The binder covered a surface of a bacterial DUF2203 domain-containing protein formed by a long helix, a neighbouring strand and nearby loops. It was a 63-residue minibinder that faced this surface with its second and third helices.

Target sequence: MSKKRFTLTEARSLLPEVRRITAEASRTVDALVREIQSVSEDDSRRKALDREYAREVRTWAETIVALGCEVKGVFLVDFDNGQGYYCWKWPETDVDHFHGYEEGFGGRLRIN

Starting binder: MSERERERLRRVLEELEEEEERGMGEDEFREVYEEALELAQRLGDRDAFDEAVIIFRKYFRRR

Co-folded model of the target and the binder:
């Protein structure tokens, strides 16, 4: 219903906002990853840290989706153009990649 | 309709957890992971979203 479709220009115009939101989230997520790495697999705190990590990622993802984008992984953002996705991965500075609907984010190719 | 998608999501999450435990190939794992995230987001299933994200992080910790 609220599926937004982007031209390349529209995706590039939105990217500064996407990058700002992602930069803020990345600081919290990176700190949580470091904390998780500092405790053993058996530590009683591990489950709570995992949940906190996931909640931060989910909060980020919901914010990105509210802008009309799709989330394909942690800090991986797709802009649907009606034929596939223009795509961006933190900390890339521009929208320079594309993948088809049936290809995963990992199959993306540079736009030239 | 959405019931079929919820059953699919359960199966995909089970597959994802099994692939993490077995150390399956990265390309295959990423395909299952992307499907899990797509379904969880489409269905608004926050618990499934969180589960997939946690499994993904565990997978790459092992490498």
């Amino acid at each position: 219903m609220s599926k937004k479709r982007f031209t390349l220009t529209e995706a590039r115009s939105l990217l500064p906002e996407v990058r700002r939101i992602t930069a803020e989230a990345s600081r919290t997520v990176d700190a949580l990853v470091r904390e998780i790495q500092s405790v053993s697999e058996d530590d009683s705190r591990r489950k709570a840290l995992d949940r906190e990590y996931a909640r931060e990622v989910r909060t980020w993802a919901e914010t990105i989706v509210a802008l009309g984008c799709e989330v394909k992984g942690v800090f991986l953002v797709d802009f649907d153009n009606g034929q596939g996705y223009y795509c961006w991965k933190w900390p890339e500075t521009d929208v320079d990649h594309f993948h088809g609907y049936e290809e995963g984010f990992g199959g993306r190719l540079r736009i030239n | 309709m959405s019931e079929r998608e919820r059953e699919r999501l359960r199966r995909v999450l089970e597959e994802l957890e099994e692939e993490e435990e077995r150390g399956m190939g990265e390309d295959e794992f990423r395909e299952v992971y992307e499907e899990a995230l797509e379904l969880a987001q489409r269905l608004g299933d926050r618990d499934a979203f969180d589960e997939a994200v946690i499994i993904f992080r565990k997978y790459f910790r092992r490498r």

All structures and binding effects described here were computed, and none was measured.

## Design 1: Positions 41, 49, 53 and 57

Swapping Gln41 to Val in the binder's second helix, with Phe49 to Leu, Val53 to Ile and Arg57 to Leu in its third, was predicted to be highly deleterious. Originally, Gln41 hydrogen-bonded to the target's Val71 backbone, Phe49 and Val53 lay against the long helix, and Arg57 formed a salt bridge with target Asp50. The variant could not be placed reliably, leaving the cause unresolved.

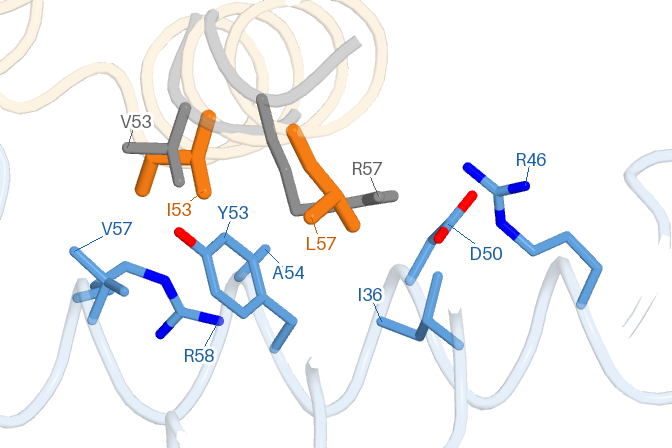
Val53 to Ile and Arg57 to Leu near target Asp50, Tyr53 and Val57, with old side chains gray, new ones orange and target residues blue. Throughout, dashed lines are the polar contacts of just the one model drawn; the text follows the consensus of the predictions, so the two can differ.

## Design 2: Positions 34 and 46

With Glu34 to Asp in the second helix and Arg46 to Phe in the third, the binder was predicted to bind more weakly. Position 34 remained marginal. Phe46 still lay against target Arg58 but, being uncharged, could not keep the salt bridge to target Glu62. Binder Arg61 also lost its bridge to target Glu41.

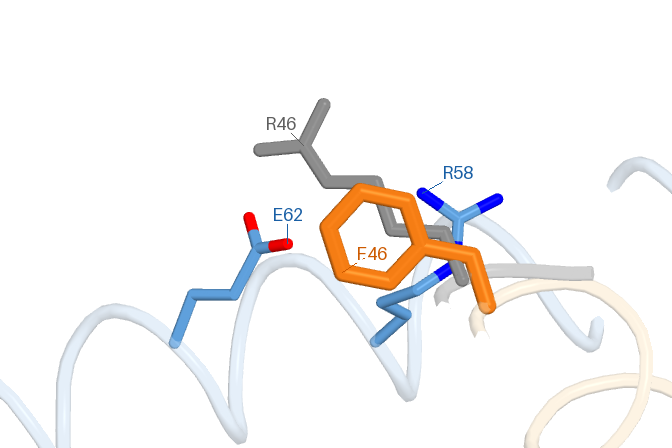
Arg46 to Phe beside target Arg58 and Glu62.

## Design 3: Positions 34 and 46 again

Glu34 to Pro with Arg46 to Lys was predicted to be harmful. Lysine preserved the charge but not the bridge to target Glu62, and proline may have strained the second helix. Binder Glu38 gained a salt bridge with target Lys72, apparently without compensating.

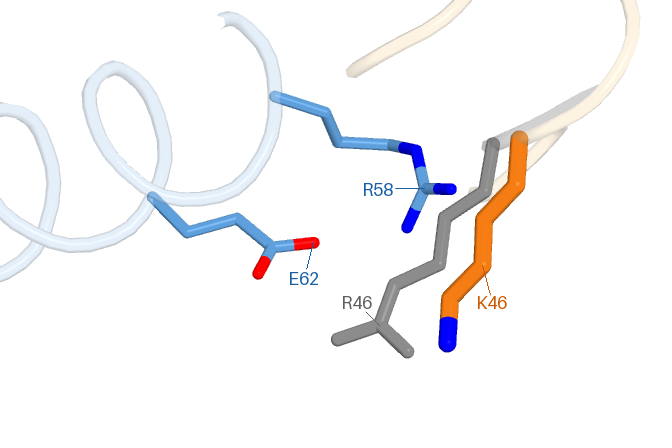
Arg46 to Lys beside target Arg58 and Glu62.

## Design 4: Positions 34 and 53

Glu34 to His and Val53 to Phe gave a design predicted to bind far more weakly. His34 rested against target Lys72. Where valine had fitted against target Tyr53, Ala54 and Val57, the ring reached toward Arg58, Ala61 and Val74. Binder Phe49 lost contact with target Val57 and Arg58, suggesting crowding, and Gln41 lost its hydrogen bond.

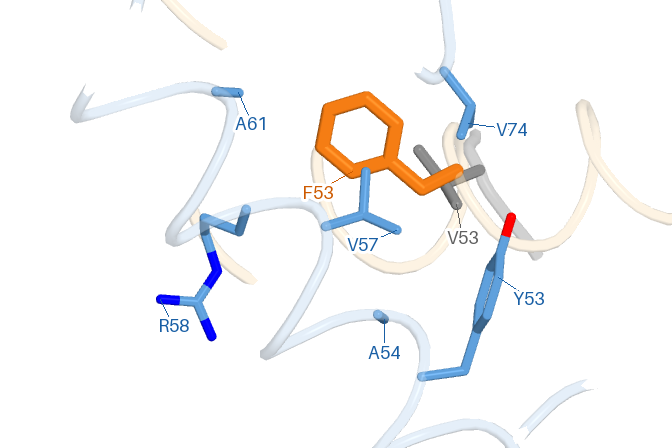
Val53 to Phe among target Tyr53, Val57, Arg58, Ala61 and Val74.

## Design 5: Positions 37, 46, 49 and 57

Leu37 to Asp in the second helix, combined with Arg46 to Phe, Phe49 to His and Arg57 to Leu, was predicted to be very harmful. No dependable complex emerged. Leu37 had grazed target Lys72 and Gly73, and Phe49 had covered target Val57, Arg58 and Ala61, so polar replacements may have been costly to bury.

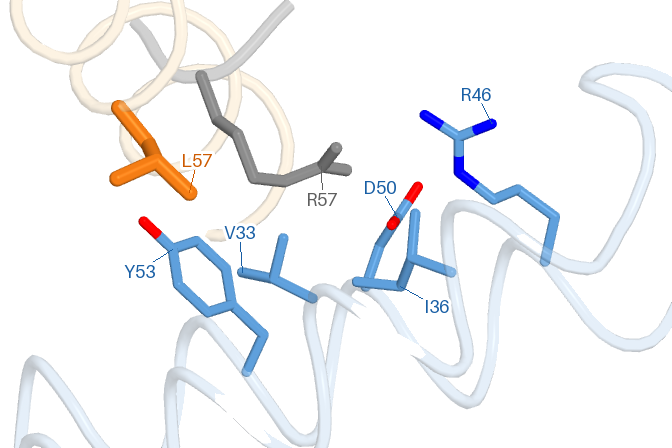
Arg57 to Leu near target Ile36, Arg46, Asp50 and Tyr53.

## Design 6: Positions 33, 34, 49 and 53

Tyr33 to Met and Glu34 to Pro in the second helix, with Phe49 to Tyr and Val53 to Ile, were predicted to be strongly deleterious. Met33 lost tyrosine's light contact with the target, Tyr49 no longer reached target Val57, and Gln41's hydrogen bond disappeared. Ile53 kept valine's partners, so the cause may have lain elsewhere.

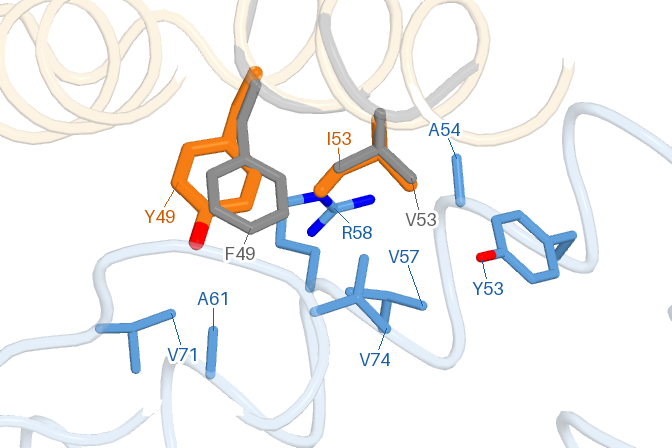
Val53 to Ile and Phe49 to Tyr near target Tyr53, Val57, Arg58 and Ala61.

## Design 7: Positions 56 and 57

Phe56 to Asn and Arg57 to Leu, both in the third helix, were predicted to be beneficial. Phe56 had made no lasting contact, and asparagine only brushed target Val74. Leu57 stayed against target Tyr53, giving up arginine's contact with Ile36 and bridge to Asp50 but also its proximity to the target's positive Arg46. Relief of that repulsion may have helped, although neither swap was tested alone. Both were carried forward in the new running best.

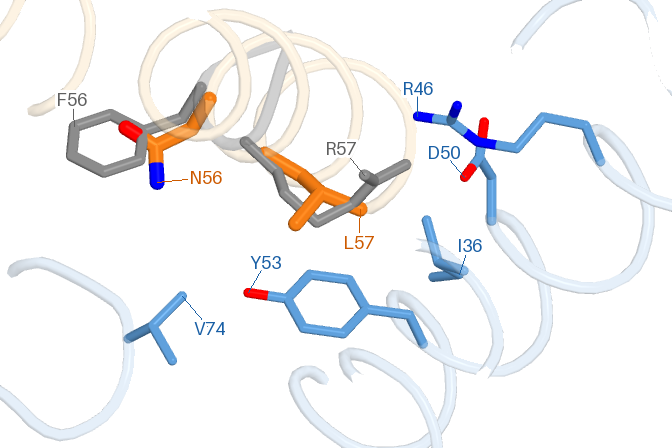
Arg57 to Leu and Phe56 to Asn near target Arg46, Asp50, Tyr53 and Val74.

## Design 8: Positions 34, 46, 58 and 61

Glu34 to Arg, with Arg46 to Asp, Lys58 to Arg and Arg61 to Ala in the third helix, was predicted to weaken binding. In the running best, Glu34 hydrogen-bonded to the target's Phe105 backbone, a bond that arginine lost. Asp46 paired with target Arg58 but faced the like charge of Glu62, exchanging one repulsion for another. Ala61 lost contact with target Ile36.

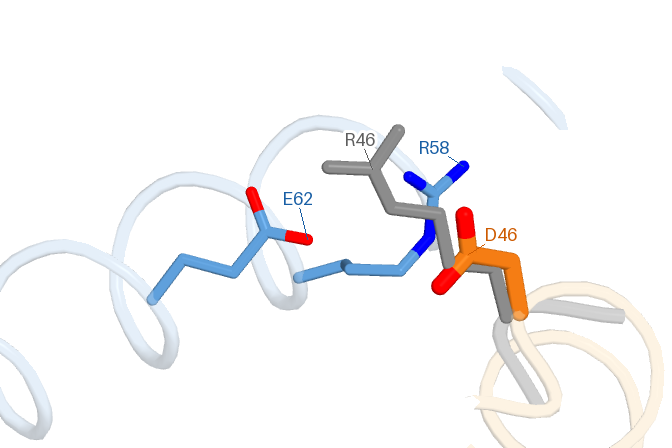
Arg46 to Asp beside target Arg58 and Glu62.

## Design 9: Positions 34, 41, 50 and 54

Glu34 to Lys and Gln41 to Tyr, with Asp50 to Leu and Ile54 to Val in the third helix, were predicted to be severely harmful. The binder's position became uncertain. Leucine could not reproduce Asp50's salt bridge with target Arg58, and valine offered less surface to target Asp50 and Ala54, but individual effects could not be separated.

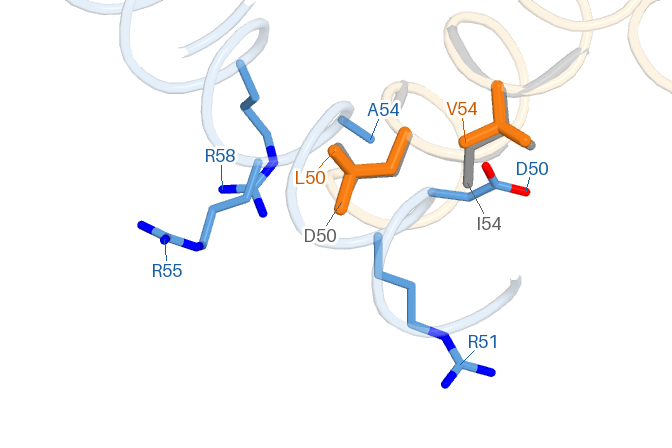
Asp50 to Leu and Ile54 to Val, laid onto the earlier design's pose, near target Asp50, Ala54 and Arg58.

## Design 10: Positions 33, 46, 49 and 57

Tyr33 to Phe, Arg46 to Lys, Phe49 to Ile and Leu57 to Met were together predicted to be neutral. Lys46 lacked the bridge to target Glu62, and Ile49 retained only target Arg58. These losses were perhaps offset as Met57 reached target Ile36 and binder Arg30 and Leu37 met target Phe105 and Lys72. The running best was retained.

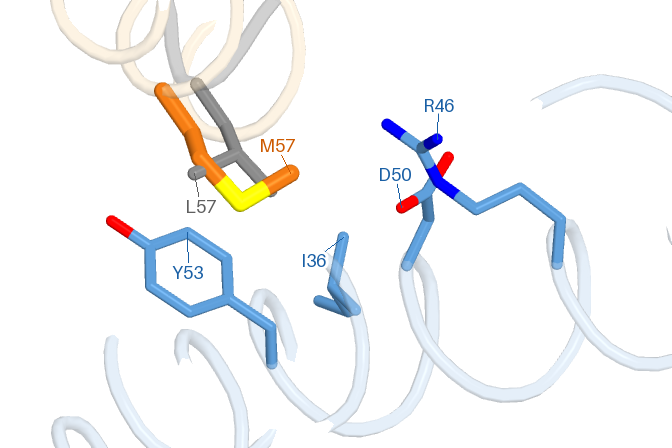
Leu57 to Met near target Ile36 and Tyr53.

## Design 11: Positions 27, 34, 38 and 41

With Asp27 to Asn, Glu34 to Ala, Glu38 to Gln and Gln41 to Leu, all in the second helix, the binder was predicted to bind more tightly. Gln38, whose amide can donate a hydrogen bond, took over the target's Val71 backbone from position 41, while Leu41 lightly touched target Ala61 and Val65. Ala34 settled against target Lys72, and binder Glu31 replaced Glu34 at the Phe105 backbone. Asn27 skimmed target Gly106. No swap could be credited alone, and all four entered the running best.

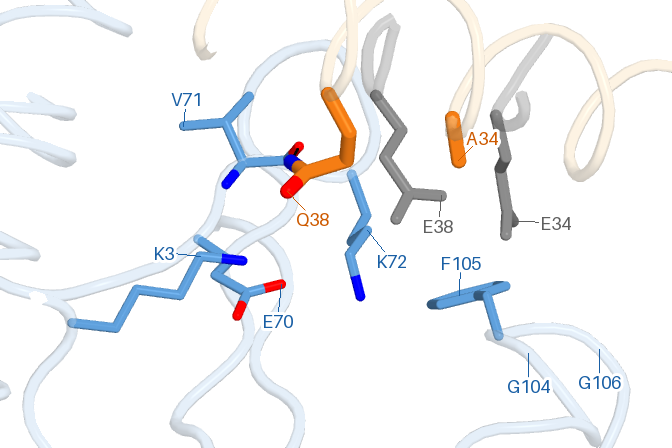
Glu34 to Ala and Glu38 to Gln near target Val71, Lys72 and Phe105.

## Design 12: Positions 30, 34, 37 and 62

Arg30 to Pro, Ala34 to Leu and Leu37 to Phe in the second helix, with Arg62 to Lys near the binder's end, were predicted to be highly deleterious. Pro30 lost contact with target Phe105. Phe37 spread across target Lys72 to Val74, but the hydrogen bonds from binder Glu31 and Gln38 vanished. Added bulk or the proline may have displaced the helix.

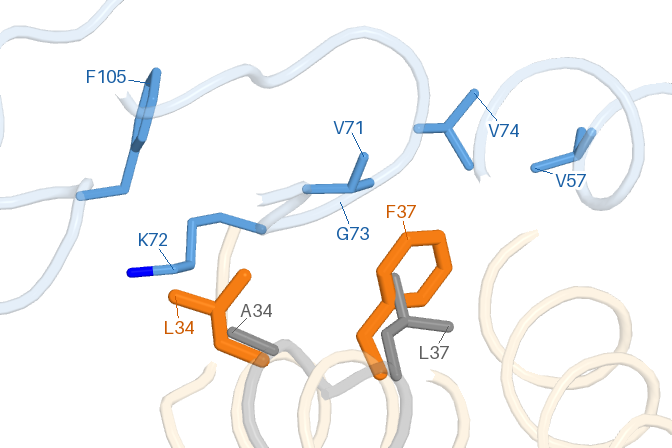
Leu37 to Phe and Ala34 to Leu near target Lys72, Gly73 and Val74.

## Design 13: Positions 12 and 31

Val12 to Ala in the first helix and Glu31 to Ala in the second were predicted to be harmless, and the running best stood. Position 12 lay outside the interface. Ala31 gave up contact with target Gly104 and the Phe105 backbone, suggesting that this hydrogen bond contributed little.

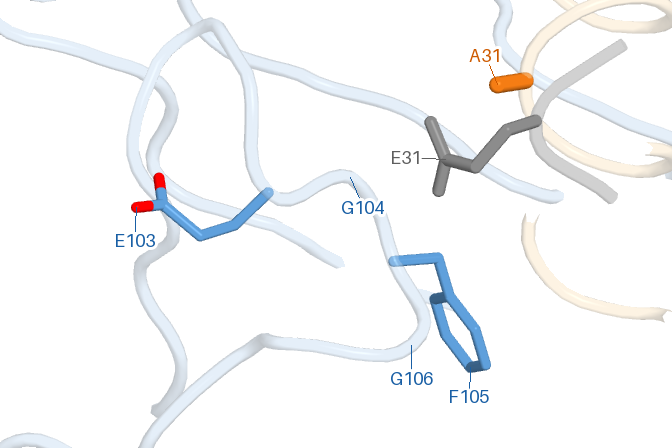
Glu31 to Ala beside target Gly104 and Phe105.

## Design 14: Positions 30, 38, 49 and 54

Much weaker binding was predicted for Arg30 to Tyr, Gln38 to His, Phe49 to Leu and Ile54 to Lys. The binder shifted, with Tyr30 leaving target Phe105 and His38 losing the bond to target Val71. Leu49 kept only target Arg58, and Lys54 only target Ala54. Loosening both helices at once probably explained the size of the effect.

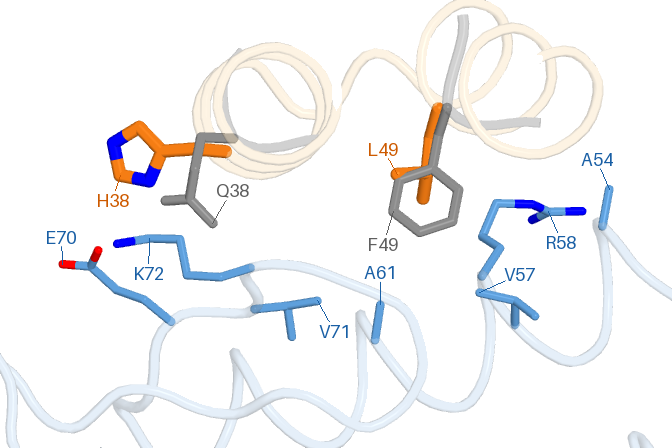
Gln38 to His and Phe49 to Leu near target Val57, Arg58, Glu70 and Val71.

## Design 15: Positions 5, 19, 33 and 34

Glu5 to Lys and Glu19 to Gln in the first helix, with Tyr33 to Phe and Ala34 to Arg, were predicted to be neutral and were not kept. The first two made no target contact. Phe33 lay against target Gly73 and Val74, suggesting that tyrosine's hydroxyl was dispensable. Arg34 stayed against target Lys72, while binder Glu31 lost its hydrogen bond.

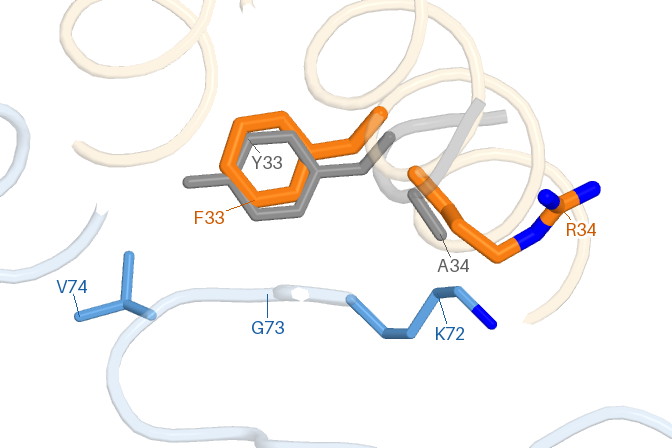
Tyr33 to Phe and Ala34 to Arg near target Lys72, Gly73 and Val74.

## Design 16: Positions 38, 41, 49 and 54

Gln38 to Glu, Leu41 to Val, Phe49 to Leu and Ile54 to Phe were predicted to be very harmful. No trustworthy binding arrangement was found. Glutamate lacked the amide that had bonded to target Val71, and the swaps at 49 and 54 may have spoiled the fit against the long helix.

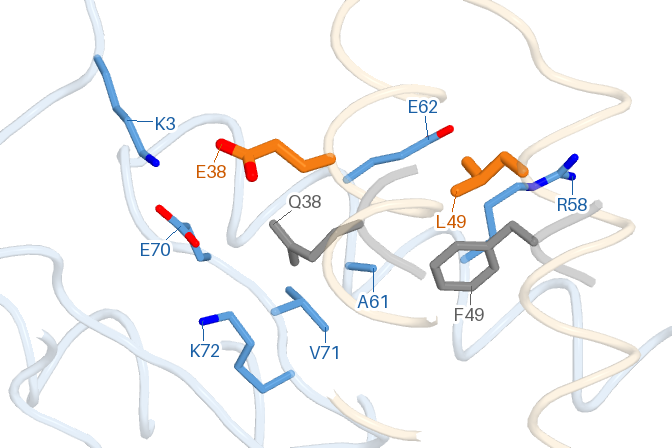
Phe49 to Leu and Gln38 to Glu near target Arg58, Ala61, Val71 and Lys72.

## Design 17: Positions 30 and 37

Arg30 to Val with Leu37 to Lys was predicted to bind far more weakly. The complex could not be modelled with confidence. Arg30 had rested on target Phe105 and Leu37 on target Gly73. Valine may have been too short, and lysine may have been repelled by the adjacent target Lys72.

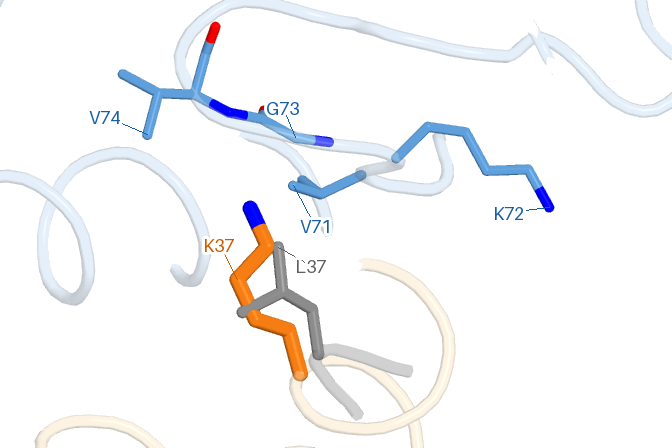
Leu37 to Lys near target Lys72 and Gly73.

## The final interface

Design 11, which also carried the swaps of design 7, was the best overall. It had a confidently modelled interface and was predicted to bind more tightly than the start.

Final binder: MSERERERLRRVLEELEEEEERGMGENEFREVYAEALQLALRLGDRDAFDEAVIINLKYFRRR

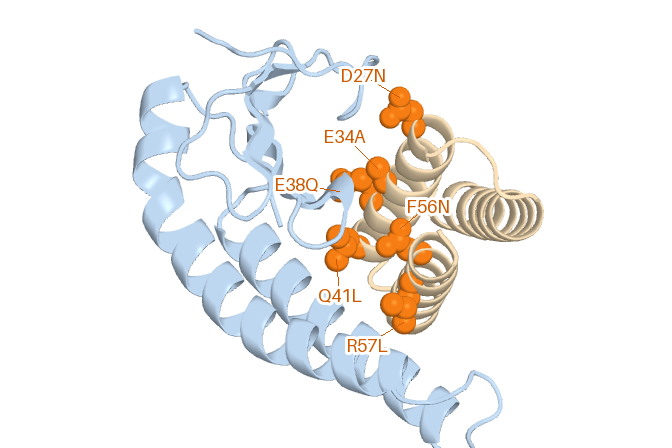
The final complex, with the target pale blue, the binder pale orange and side chains that differ from the start as orange spheres.

Because swaps came in groups, preferences at single positions remained inferences. In the binder's third helix, the predictions favored a nonpolar face against the target's long helix: Phe49, a compact Val53, Ile54, and leucine or methionine at 57. Beside it, they favored binder Asp50 paired with target Arg58, and binder Arg46 with target Glu62. In the second helix, they favored Gln38 bonding to the target's Val71 backbone with leucine at 41, Arg30 against target Phe105, and an aromatic residue at 33 and Leu37 over target Gly73. Position 34 accepted alanine or arginine in that setting, and the first-helix swaps appeared harmless. The predictions argued against proline in the second helix, charge at 37, a bulky ring at 53, and giving up contacts on both helices at once.